Student: Which surface of the target, a ferredoxin:thioredoxin reductase from the Asgard group, does this nanobody cover?

Target sequence: MKEKTAEDVSKYVKQVADKRGWILHPNDDGTLDMLVDGLKDYYNRVGYFNCPCRDSYEDMKFDRDIMCPCDYAQPDIDEFGRCYCALFLDPDFDFKVEIEMIPERRPEEKW

Starting nanobody: QVQLQESGGGLVQAGGSLRLSCAASGNRSALRNAGWYRQAPGKEREFVAAILGRGLTLYADSVKGRFTISRDNAKNTVYLQMNSLKPEDTAVYYCASNGLTYWGQGTQVTVSS

Tutor: It covers a helical face around the target's Met34 and loops carrying Asp29, Cys53 and Ile99. Numbering is sequential along each chain, with no antibody scheme. All structures and binding effects here are computed predictions rather than laboratory measurements.

Student: Would Gly53Leu, in the binder's CDR2, hurt its grip?

Tutor: Yes, predicted binding weakens. Glycine only grazes the target's Cys53 and Asp55, whereas leucine presses against its Cys53 and Arg54. The binder shifts, perhaps to accommodate the bulk, and the added contacts bring no benefit.

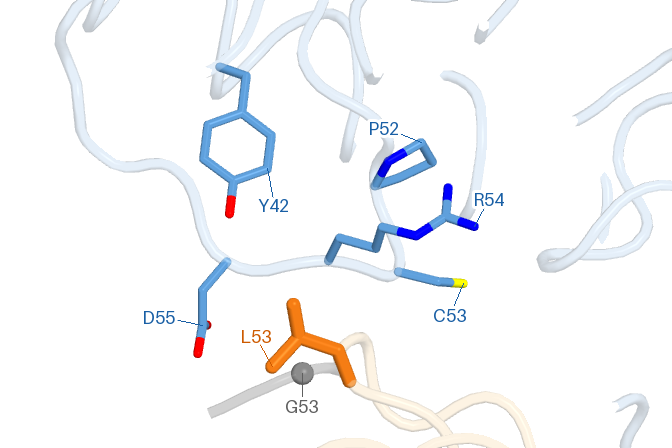
Gly53Leu near the target's Cys53, Arg54 and Asp55, with the old residue gray, the new orange and target residues blue. The close-ups each come from a single predicted structure, whose polar contacts are dashed; a bond that most other predictions lack is treated as absent in the text.

Student: Is binding lower or higher after Asn98Arg, in CDR3?

Tutor: Lower, by prediction. Asparagine brushes the target's Arg82; arginine instead meets its Trp111 as the binder shifts. Repulsion between the arginines is a plausible cause.

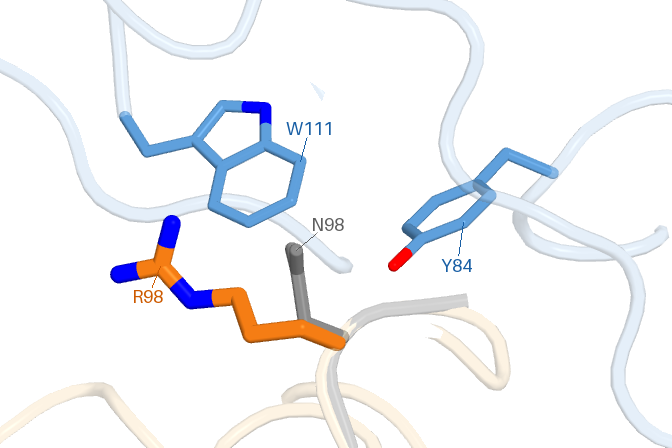
Asn98Arg with the target's Tyr84 and Trp111, the old binder overlaid on the new pose.

Student: What's the outcome of Ala50Gly, in CDR2?

Tutor: A predicted reduction. Alanine's methyl rests on the target's Met34. Glycine loses that contact and only skims the target's Met101 in a shifted pose, suggesting that even a small side chain helps seat the binder.

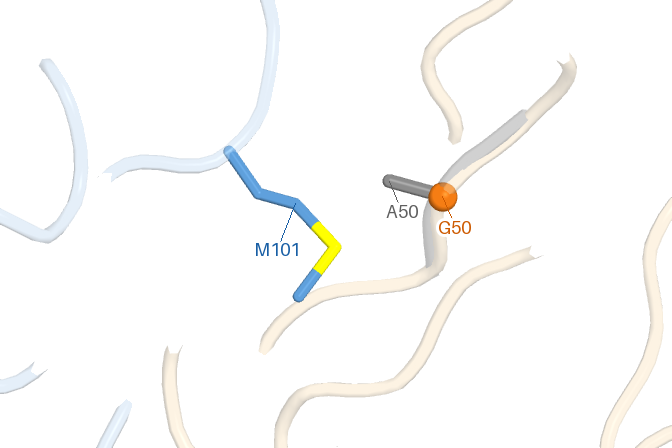
Ala50Gly with the target's Met101, the old binder overlaid on the new pose.

Student: What would you expect from Asn27Tyr in CDR1, together with Gly53Pro and Leu56Trp in CDR2?

Tutor: Probably weaker binding. The binder shifts, and position 27 trades a faint contact with the target's Met101 for one with Trp111. Proline lies against the target's Pro52 and Cys53, while position 56 leaves Tyr42 for Thr31 and Met34. No single change can be blamed.

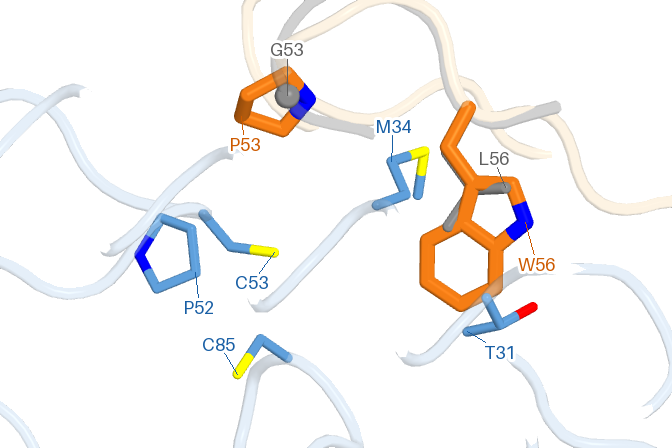
Leu56Trp and Gly53Pro with the target's Thr31, Met34, Pro52 and Cys53, the old binder overlaid on the new pose.

Student: Would Leu58Arg, in CDR2, loosen the grip?

Tutor: Yes, severely, the model predicts. Leucine lies across the target's Met34, Asp37 and Gly38, while the mutant has no dependable placement. Despite the nearby aspartate, this spot seems to need nonpolar packing.

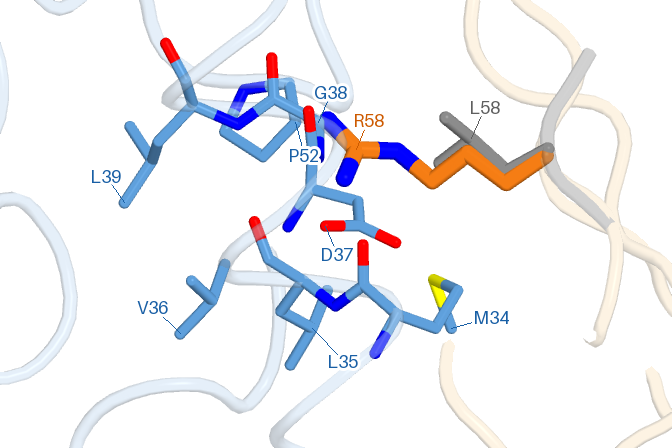
Leu58Arg overlaid on the earlier pose, beside the target's Met34, Asp37 and Gly38.

Student: Does binding fall or rise with Gly53Trp plus the CDR3 changes Asn98Phe and Gly99Met?

Tutor: It is predicted to fall sharply. The originals lightly touch the target, position 53 at Cys53 and Asp55, 98 at Arg82, and 99 at Arg82 and Ala86. With all three enlarged, no convincing complex emerges. Crowding is plausible, but the culprit is unclear.

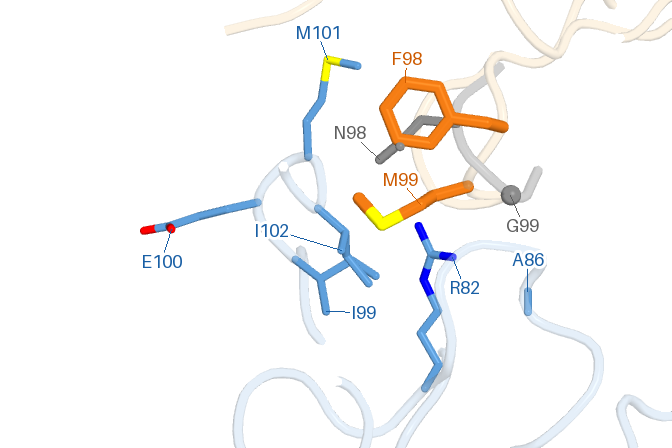
Asn98Phe and Gly99Met overlaid on the earlier pose, near the target's Arg82, Ala86 and Met101.

Student: What comes of Leu58Asn?

Tutor: A large predicted reduction, with the binder's placement uncertain. Asparagine is close to leucine in size, but polar. Together with the arginine result, this suggests that covering the target's Met34 and Gly38 takes a hydrophobic side chain.

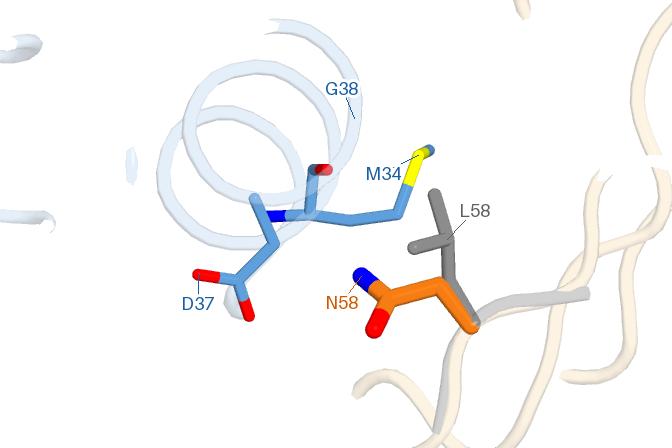
Leu58Asn overlaid on the earlier pose, beside the target's Met34, Asp37 and Gly38.

Student: What should Tyr102Ile, in CDR3, do to binding, if anything?

Tutor: Probably strengthen it greatly. Tyrosine makes no consistent target contact, whereas isoleucine settles against the target's Met101, a natural partner for a branched hydrocarbon. The binder's Arg32 also gains a salt bridge to the target's Glu104. This mutant becomes the incumbent.

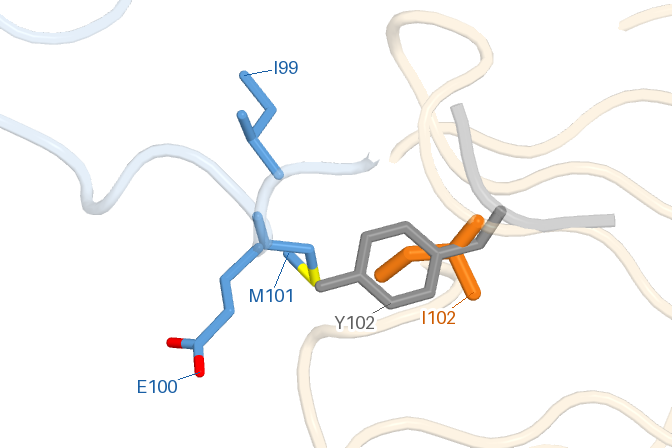
Tyr102Ile beside the target's Ile99, Glu100 and Met101.

Student: Would Leu100Pro, also in CDR3, hurt the incumbent's grip?

Tutor: No, predicted binding holds about steady. Leucine leans on the target's Thr31, while proline only grazes Thr31 and His25, so close packing here seems dispensable. The incumbent keeps its leucine.

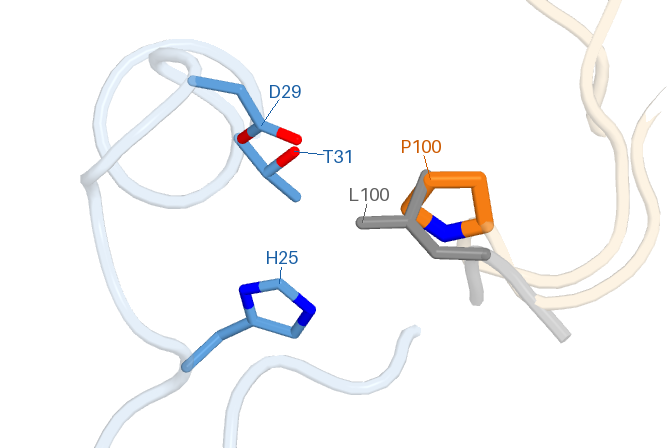
Leu100Pro near the target's His25, Asp29 and Thr31.

Student: Is binding lower or higher after Asn98Asp?

Tutor: Higher, by prediction. Asparagine only skims the target's Arg82 and Tyr84. Aspartate forms a salt bridge and a backbone hydrogen bond with Arg82, rests on the target's Met101 and hydrogen-bonds to the backbone of its Ile102. The binder's Val2 also reaches Met101, though its Arg32 loses the bridge to Glu104. Matching Arg82's charge likely drives the gain, which fits arginine's poorer showing here. The change joins the incumbent.

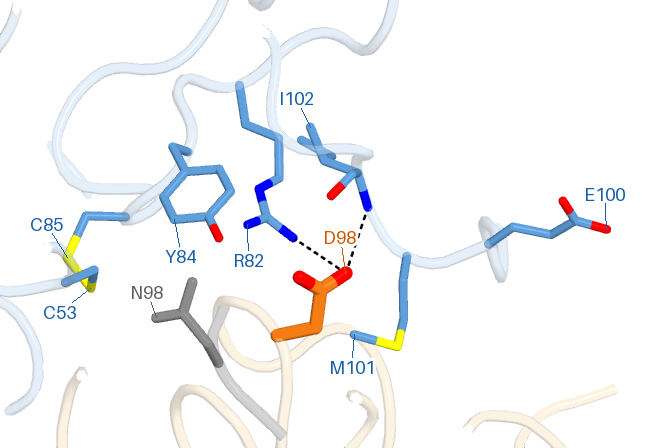
Asn98Asp among the target's Arg82, Tyr84, Met101 and Ile102.

Student: What's the outcome of Ala50Ser, Arg54Gly and Leu58Ile together, all in CDR2?

Tutor: A predicted improvement. Serine keeps alanine's contact with the target's Met34, and isoleucine covers Met34, Asp37 and Gly38 as leucine does. Glycine gives up arginine's salt bridge and backbone hydrogen bond to the target's Asp55, leaving only light contacts. The contacts don't explain the gain, and this mutant alone cannot apportion credit. All three enter the incumbent.

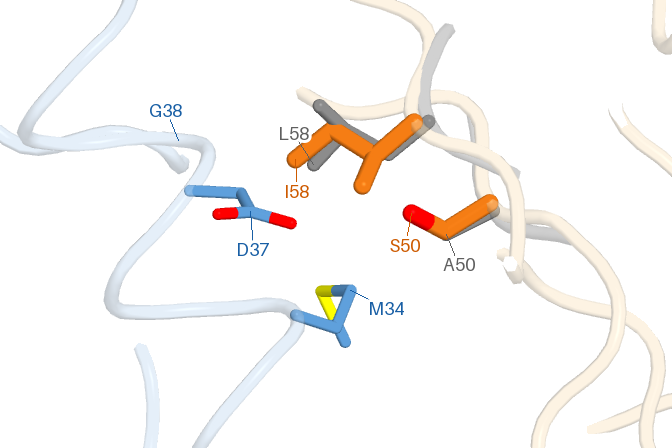
Leu58Ile and Ala50Ser beside the target's Met34, Asp37 and Gly38.

Student: What do you expect from Leu52Tyr, Gly53Leu and Gly54Pro together in that loop?

Tutor: Probably much weaker binding. The binder docks differently. Leu52 normally covers the target's Pro52 and Cys53; tyrosine keeps Cys53 and hydrogen-bonds to Arg82. Replacing the lightly touching glycines, leucine meets the target's Cys53 and Arg54, and proline its Met34 and Cys53. A bulkier, stiffer loop may not fit the original arrangement.

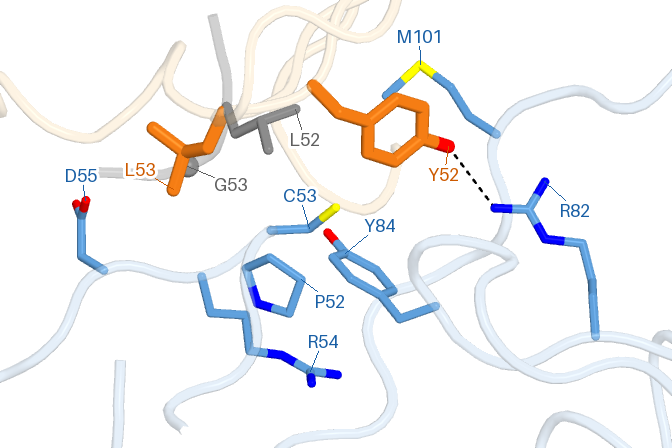
Leu52Tyr and Gly53Leu near the target's Pro52, Cys53, Arg54 and Arg82.

Student: Would Gly54Tyr alone hurt the grip?

Tutor: Yes, predicted binding weakens greatly. Glycine just brushes the target's Tyr42, Arg54 and Asp55. Tyrosine nestles among its Met34, Leu35, Pro52, Cys53 and Cys85, hydrogen-bonding to Cys85's backbone. But the binder adopts another pose, so those contacts probably come at the expense of the incumbent's fit.

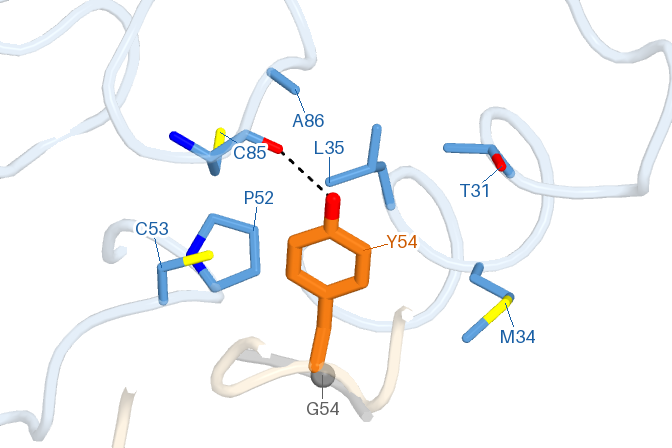
Gly54Tyr among the target's Met34, Leu35, Pro52, Cys53 and Cys85, the old binder overlaid on the new pose.

Student: Does binding go down or up with Ser50Asp?

Tutor: Far down, by prediction. Serine sits against the target's Met34, and with aspartate the model cannot place the binder reliably. Burying a charge against methionine is probably costly.

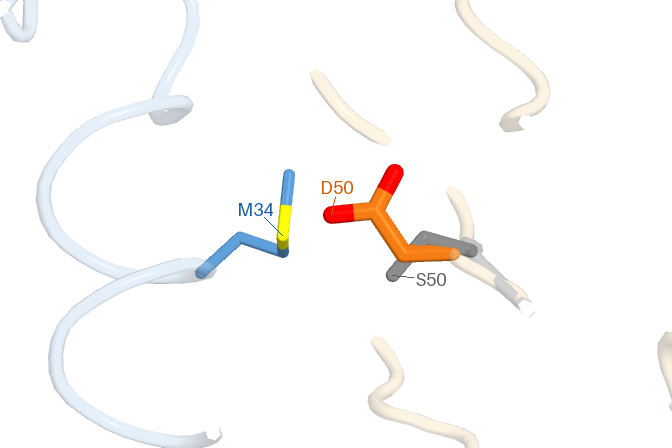
Ser50Asp overlaid on the earlier pose, beside the target's Met34.

Student: What results from Gly54Arg, restoring the starting residue?

Tutor: A predicted reduction. Arginine recovers the salt bridge and backbone hydrogen bond to the target's Asp55, and the binder's Leu56 gains contact with the target's Asp41, yet glycine still fares better. This suggests Arg54Gly contributed to the earlier joint gain, perhaps because the loop benefits from glycine's backbone freedom.

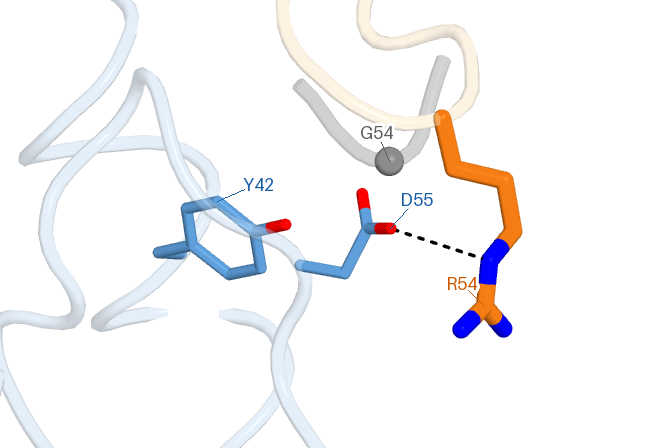
Gly54Arg near the target's Tyr42 and Asp55.

Student: What would Thr101Asp, in CDR3, do to binding?

Tutor: Probably weaken it greatly. Threonine lies against the target's Ile99, and the mutant yields no trustworthy pose. Aspartate lacks threonine's methyl and brings charge to a hydrophobic partner, a likely mismatch.

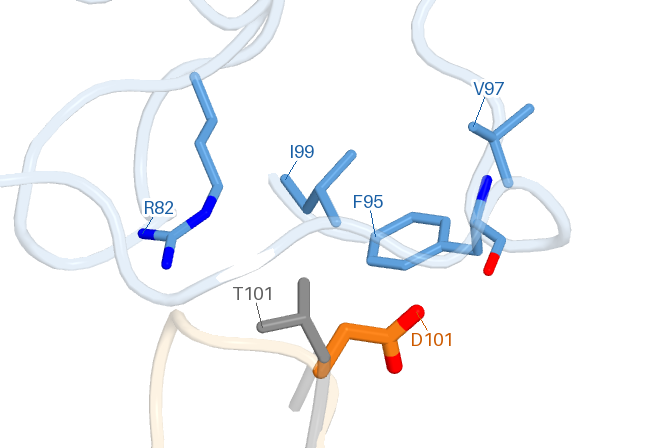
Thr101Asp overlaid on the earlier pose, near the target's Phe95, Val97 and Ile99.

Student: Which design is best overall?

Tutor: The incumbent, carrying Ala50Ser, Arg54Gly, Leu58Ile, Asn98Asp and Tyr102Ile. It is predicted to bind far better than the start, with a confidently modelled interface.

Final nanobody: QVQLQESGGGLVQAGGSLRLSCAASGNRSALRNAGWYRQAPGKEREFVASILGGGLTIYADSVKGRFTISRDNAKNTVYLQMNSLKPEDTAVYYCASDGLTIWGQGTQVTVSS

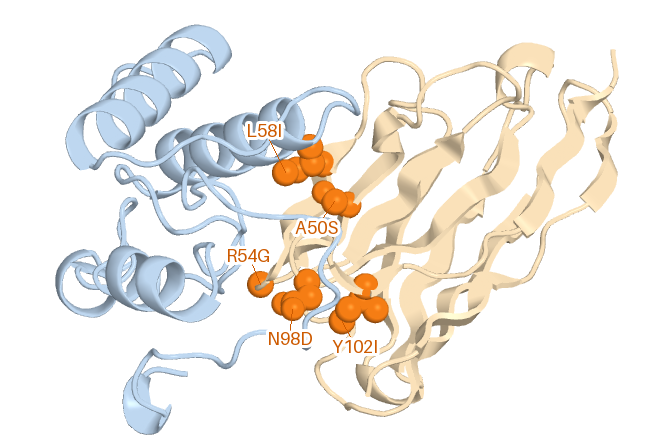
The whole final complex, with the target pale blue, the binder pale orange and side chains differing from the start as orange spheres.

Student: So what does this target want from a binder?

Tutor: Over the target's Met34, the predictions favor leucine or isoleucine at binder position 58 and a small, uncharged side chain, alanine or serine, at 50. In CDR3, they favor aspartate at 98 facing the target's Arg82, threonine at 101 against its Ile99, and isoleucine at 102 against its Met101. Position 100 tolerates proline.

In CDR2, they favor glycines at 53 and 54, with Leu52 retained over the target's Pro52 and Cys53. The binder's framework residues Tyr37, Arg45 and Phe47 also hold the target around Asp29, though no mutant tests them.

The predictions argue against arginine or asparagine at 58, aspartate at 50 or 101, glycine at 50, arginine at 98, and bulk at 53 or 54, even when it adds contacts.